Interviewer: The target is the flagellar assembly factor FliW from Paenibacillus.

Target sequence: MMVSTLQFGQIVVEEDHIITFPQGLPGFEEYRQYVILQSEADEPFSFMQSVDNHNLSFVITNPFLFYPSYEFQLPESVEEELGIKDAKDLMIWSIITVSSDIENITINLLAPVIINMATKIGKQVILHNTPYKTKHRLVDSAANTVPSQMDGEPSC

Starting minibinder: QSEEEKRMLEEAKEIAKEVVKVEKELERLDDEGDPKERARLINEITRFLFKLLRLIYLYAKEKRKEQ

Backbone model:
Amino acid sequence: MMVSTLQFGQIVVEEDHIITFPQGLPGFEEYRQYVILQSEADEPFSFMQSVDNHNLSFVITNPFLFYPSYEFQLPESVEEELGIKDAKDLMIWSIITVSSDIENITINLLAPVIINMATKIGKQVILHNTPYKTKHRLVDSAANTVPSQMDGEPSC
Amino acid sequence: QSEEEKRMLEEAKEIAKEVVKVEKELERLDDEGDPKERARLINEITRFLFKLLRLIYLYAKEKRKEQ
């Protein structure tokens, strides 16, 4: 199918690569279908592009590459909602807020985007009882000083 | 700090300056500008931003090795 994007124009996307967010994303609840656009040159960063709104995309990354001690438990209801049966099908992404000032580039560790690639169902989950915030400066990730009170692995 | 870390930060600062220059050109074109030129500038900003982000990732990774 054809997907319109602001950054890359019209692109062809296989329908089985579309990820459905049944509740949308907080603040963007009406946009429920996304595709992840990756290239080797951009690793470890990708776009999560709305299928229905060419102006709506998010820069995402693997948070464990920046914060190896990043950890949380998924609520049982979220595990059931996503149909999680095998941890290897689970993808965890964090949204990056970009800025031309490198000191203001941040990663959202409070609200990871969780996707089951076997079911193609995703959800942005707001964590509770966690030291993590919506804005962790990416340049500070080398210090890795944010303590965690939770297990070091996502629940699966 | 290592010489490699200093070089990574200097390169990141230079890329950030390029992003600002292209953002100003894009804003100058506005919605009535050539759609192909707008798309080219948006794509260029996107490429520079990912290059900047990748350098920050490599910098963080390098700094962790020194600890």

Designer: All the structures and outcomes here are computed predictions, not measurements.

Interviewer: The first mutant changes the binder's A to S at position 16 and Y to D at position 57.

Designer: It ranks far lower than the starting design, with no reliable placement on the target. Y57, on the binder's second helix, lies against target P44, F45, L65 and F66. A charged aspartate probably suits that greasy patch poorly, though S16 may contribute.

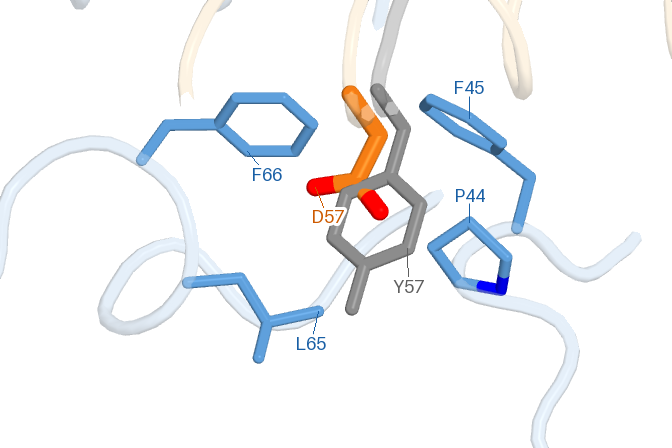
Y to D at binder position 57 beside target P44, F45, L65 and F66, with the old side chain gray, the new orange and the target blue. Each close-up shows one of several predicted models, with close polar atoms joined by dashes; the discussion ignores those that don't recur across predictions.

Interviewer: What about R to K at position 54?

Designer: The ranking hardly moves, so the start remains the incumbent. A hydrogen bond to the backbone of target E43 becomes a salt bridge with that residue, apparently an even trade.

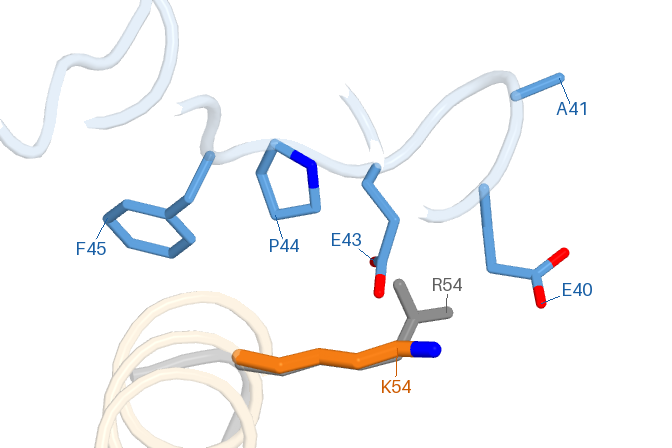
R to K at position 54, near target E43, P44 and F45.

Interviewer: Next come I to Y at position 42, L to F at position 49 and Y to T at position 57.

Designer: That is far inferior by the score, and its binding position is uncertain. The original residues meet target L6 and Q7, V98, and the F45 patch, respectively. Losing the ring at 57 is again suspect, but the bulkier neighbors could also interfere.

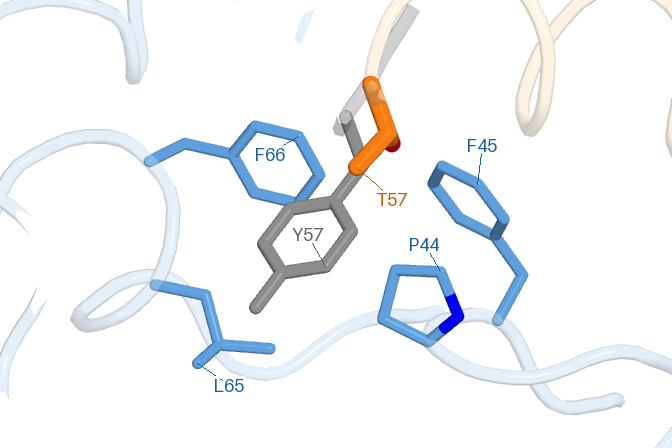
Y to T at position 57, with target P44, F45, L65 and F66.

Interviewer: And R to G at position 47, I to V at position 56 and Y to F at position 59?

Designer: This ranks worse, without a dependable pose. Binder R47 and Y59 only graze the target, whereas I56 nestles against target I102, L138 and V139. Valine may underfill that space, and glycine may loosen the helix.

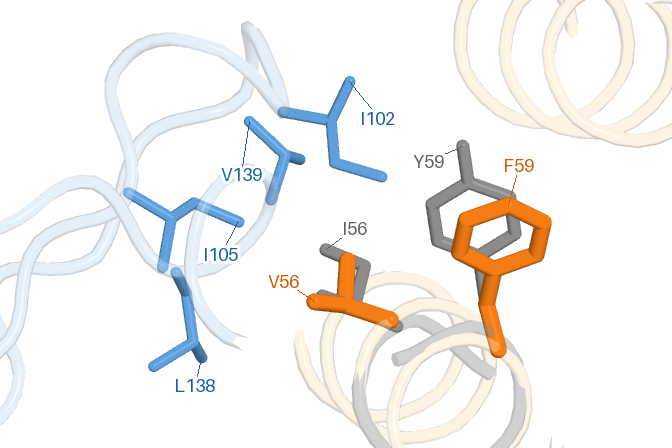
I to V at position 56 and Y to F at position 59, with target I102, L138 and V139.

Interviewer: Take K to V at position 63.

Designer: It comes out ahead in the prediction and becomes the incumbent. Both residues rest on target A142, but a compact, uncharged side chain plausibly suits that methyl group better. On the first helix, binder V19 also picks up target S100.

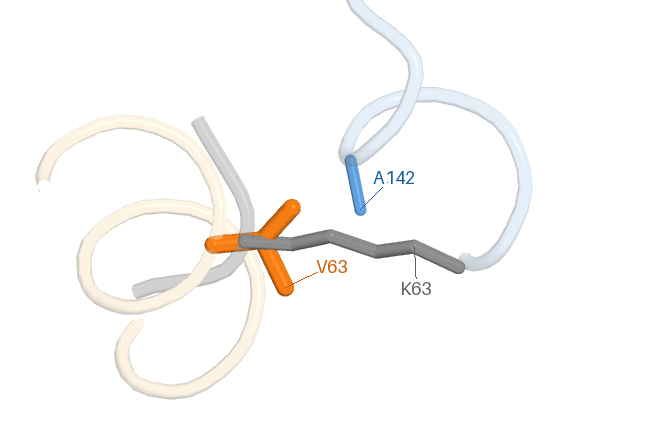
K to V at position 63, beside target A142.

Interviewer: How about I to G at position 42, F to I at position 50 and Y to L at position 59?

Designer: The mutant ranks lower. Glycine abandons target L6 and Q7, I50 keeps target D42, F47 and V59 but loses F45, and L59 only brushes target A142. Reduced coverage is a likely cost, though no single swap can be blamed.

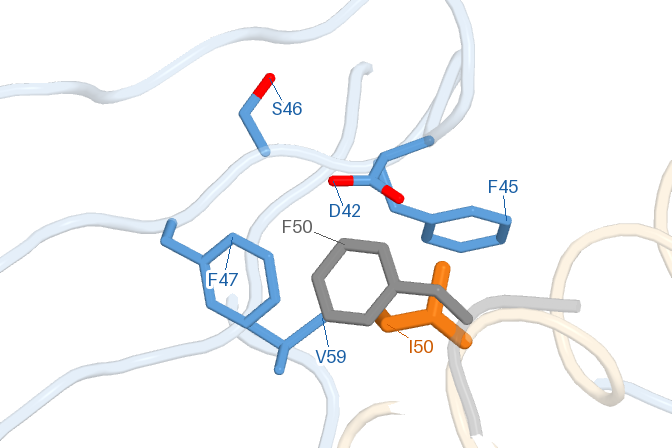
F to I at position 50, among target D42, F45, F47 and V59.

Interviewer: Try A to Q at position 39.

Designer: It ties with the incumbent, more or less. Glutamine reaches the backbone of target L6 with a hydrogen bond that alanine cannot make, while binder I56 loses target I102.

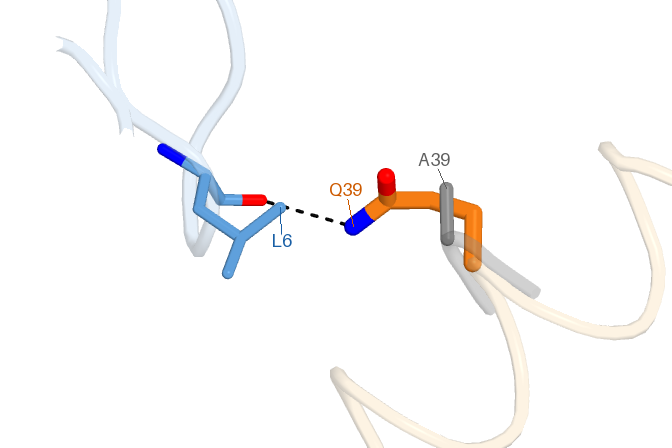
A to Q at position 39, near target L6.

Interviewer: Now V to Y at position 19 with F to S at position 50.

Designer: Again the rank is about level. Y19 meets target V98 instead of S100, and S50 retains only target F45. Binder K13 gains target I102, but binder T46, I56 and Y59 shed contacts. The new tyrosine may compensate for the missing phenylalanine.

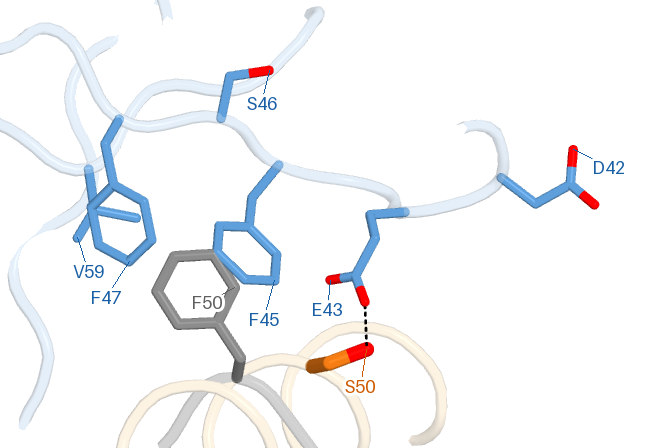
F to S at position 50, with target D42, F45, F47 and V59.

Interviewer: What does L to M at position 52 do?

Designer: It ranks far higher and takes over as incumbent. Methionine touches the same target residues, I102 and I105, so its flexible, unbranched chain may simply fit them better. Binder K13 also gains target I102, and binder Y57 gains target F45.

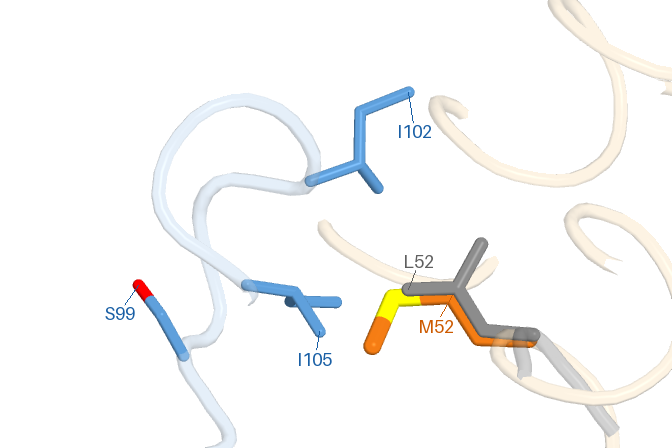
L to M at position 52, with target S99, I102 and I105.

Interviewer: Then N to Y at position 43 and K to M at position 61?

Designer: The pair is superior by the score, and both carry forward. Position 43 exchanges a hydrogen bond to the backbone of target Q7 for ring contact with target F8, while M61 just reaches target L65. Both add nonpolar surface, so either could help.

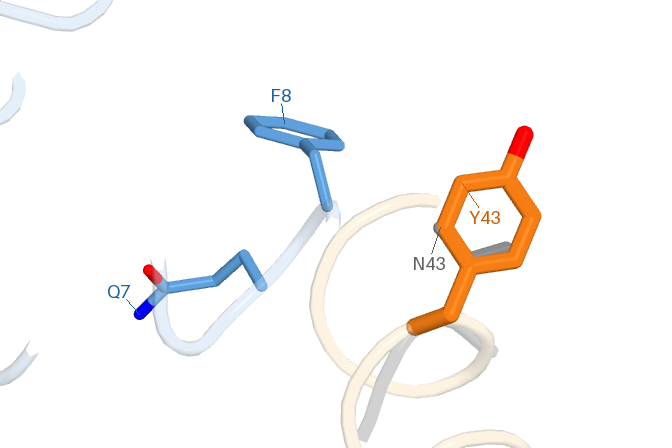
N to Y at position 43, beside target Q7 and F8.

Interviewer: Consider E to D at position 23 and I to L at position 56.

Designer: Those come out far behind. D23 gives up a faint contact with target S100, and L56 keeps target I102 and L138 but misses V139. Isoleucine's shape may matter, although the swaps cannot be separated.

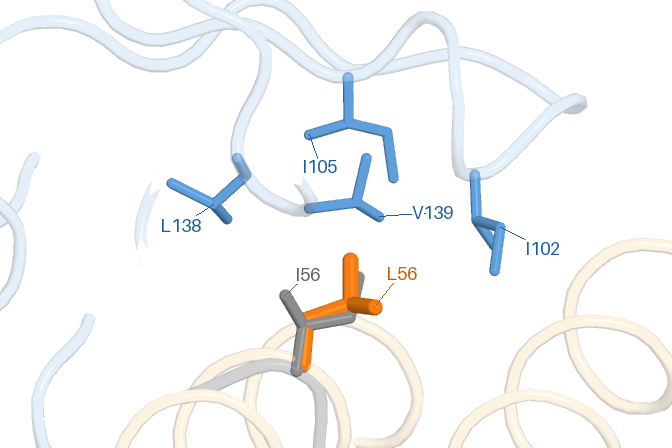
I to L at position 56, among target I102, I105, L138 and V139.

Interviewer: What of A to S at position 16, Y to D at position 43 and L to N at position 53?

Designer: This ranks much worse, and the prediction cannot settle on a pose. Y43 covers target F8, and L53 sits against target F45 and I105. Polar replacements would probably shed water there without finding hydrogen-bond partners.

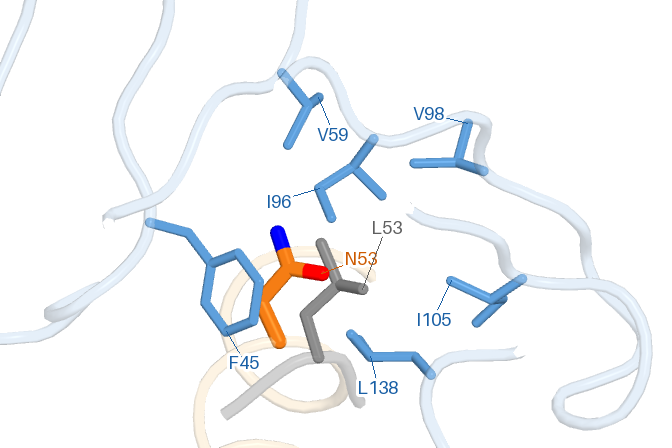
L to N at position 53, overlaid on the incumbent's pose, with target F45, I96 and I105.

Interviewer: Suppose the current incumbent gets A to Q at position 39.

Designer: Its standing is essentially unchanged. Glutamine now hydrogen-bonds to the backbone of target L6 and Q7, and binder T46 gains target F47. Such peripheral bonds may merely replace bonds to water.

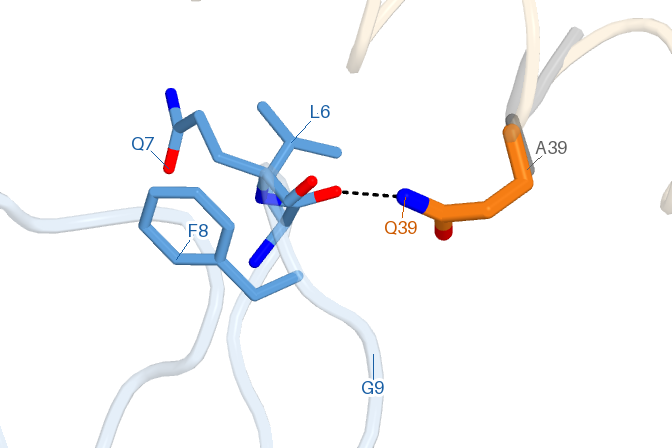
A to Q at position 39, with target L6, Q7 and F8.

Interviewer: Next, R to K at position 47, L to R at position 49 and L to N at position 53.

Designer: The mutant is greatly inferior by the score, with no trustworthy placement. In the incumbent, R47 pairs with target D42 and L49 skims target S99. Asparagine at 53 recurs, suggesting that spot needs a hydrophobe, though it never appears alone.

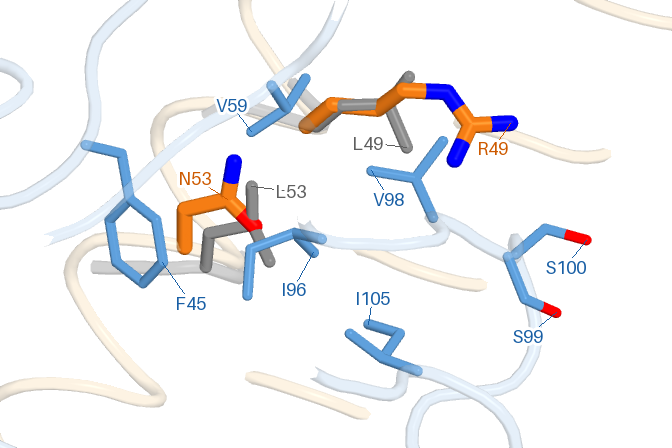
L to N at position 53 and L to R at position 49, overlaid on the incumbent's pose, with target F45, V98 and I105.

Interviewer: And E to K at position 18?

Designer: It ranks about the same. Neither side chain engages the target, which probably explains why reversing the charge matters so little.

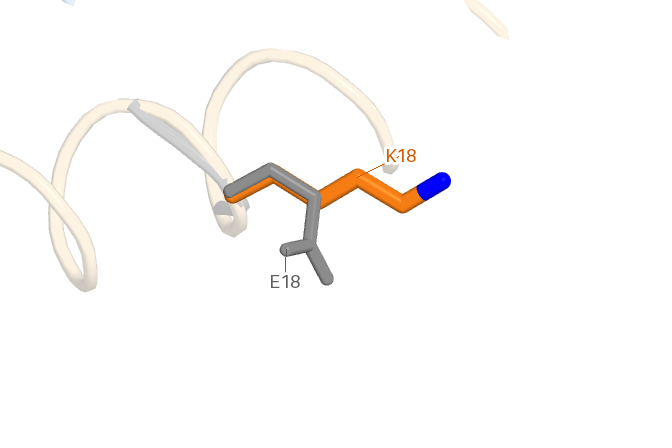
E to K at position 18, with no target residue close enough to draw.

Interviewer: How do A to S at position 16, R to K at position 47 and A to F at position 60 fare?

Designer: They rank far lower despite new contacts. S16 hydrogen-bonds to the backbone of target S100, and F60 extends beyond target A142 to F66 and S141. However, K47 drops the salt bridge to target D42, and binder I56 loses target V139. The large ring may crowd this end of the helix.

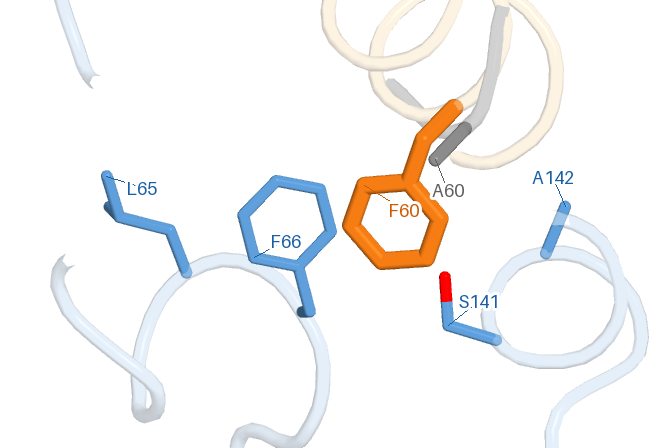
A to F at position 60, with target L65, F66, S141 and A142.

Interviewer: What about R to Y at position 54 with I to V at position 56?

Designer: That falls far behind in the prediction. Y54 leans on target P44 instead of bonding to E43's backbone, and V56 holds only target L138. Binder Y43 also loses target F8, while binder R47 and F50 lose target D42, suggesting a wider shift.

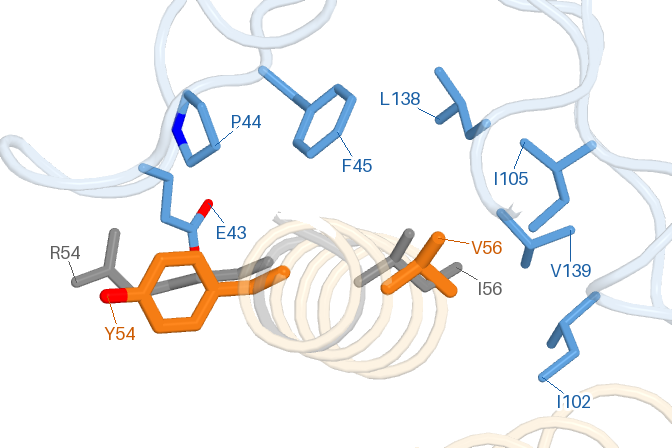
R to Y at position 54 and I to V at position 56, with target E43, P44, I102 and L138.

Interviewer: Take M to Y at position 8, L to M at position 9 and A to V at position 60.

Designer: This ranks better and becomes the incumbent. Y8 stays off the target, M9 turns a glancing touch of target I102 into a firm one, and binder A16 joins it. V60 still meets target A142. The credit cannot be divided. Binder I56 loses target V139 here too, so that contact seems dispensable.

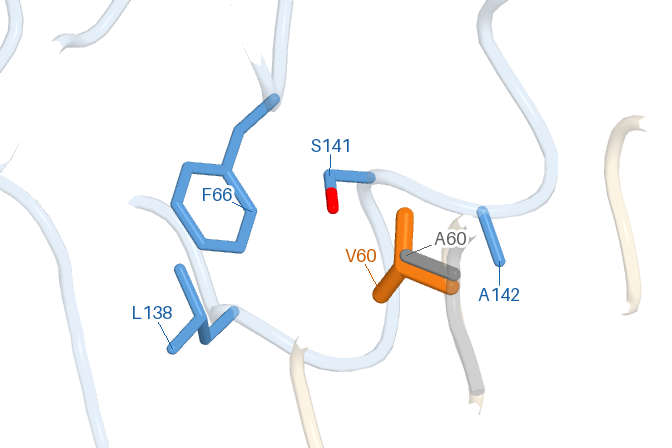
A to V at position 60, with target F66, L138, S141 and A142.

Interviewer: And Y to F at position 43 with R to G at position 47?

Designer: Neither ahead nor behind, so the incumbent stays. F43 still covers target F8, while glycine forfeits the salt bridge to target D42. Apparently neither the hydroxyl nor that bridge is essential.

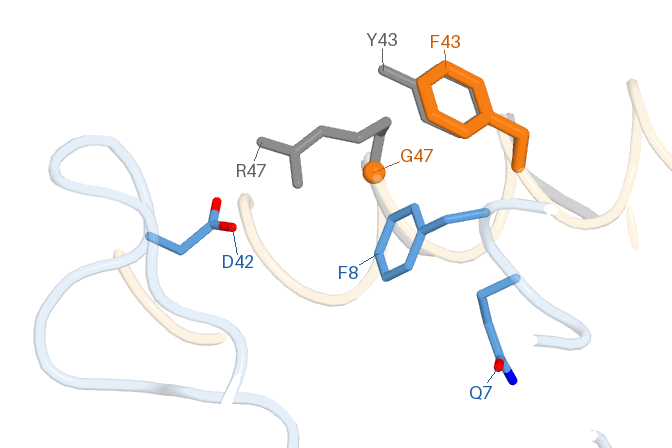
Y to F at position 43 and R to G at position 47, with target Q7, F8 and D42.

Interviewer: Which design is best overall?

Designer: The incumbent carrying Y8, M9, Y43, M52, V60, M61 and V63. It ranks far above the start, with a confidently predicted interface.

Final sequence: QSEEEKRYMEEAKEIAKEVVKVEKELERLDDEGDPKERARLIYEITRFLFKMLRLIYLYVMEVRKEQ

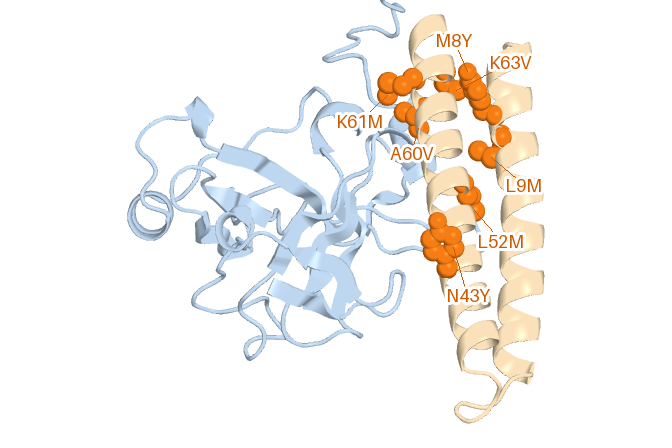
The final complex, with the target pale blue, the binder pale orange and side chains changed from the start as orange spheres.

Interviewer: So what does this target want?

Designer: The predictions favor a largely nonpolar face along the binder's second helix. The clearest gains are methionine at 52, against target I102, and valine at 63, against target A142. Evidence from combined swaps supports I42 by target L6, an aromatic at 43 on target F8, L53 on target F45 and I105, I56 by target I102 and L138, and Y57 across target P44, F45, L65 and F66. Position 60 seems to prefer a small hydrophobe, and M9 adds cover for target I102.

Arginine or lysine suits 54, beside target E43. F50 makes broad contact, yet gives way to serine without loss when paired with Y19. The predictions discourage polar replacements at 53, losing the ring at 57, reshaping 56 and a bulky ring at 60, though each occurs only alongside other swaps. Extra hydrogen bonds at the rim bring no clear computed benefit.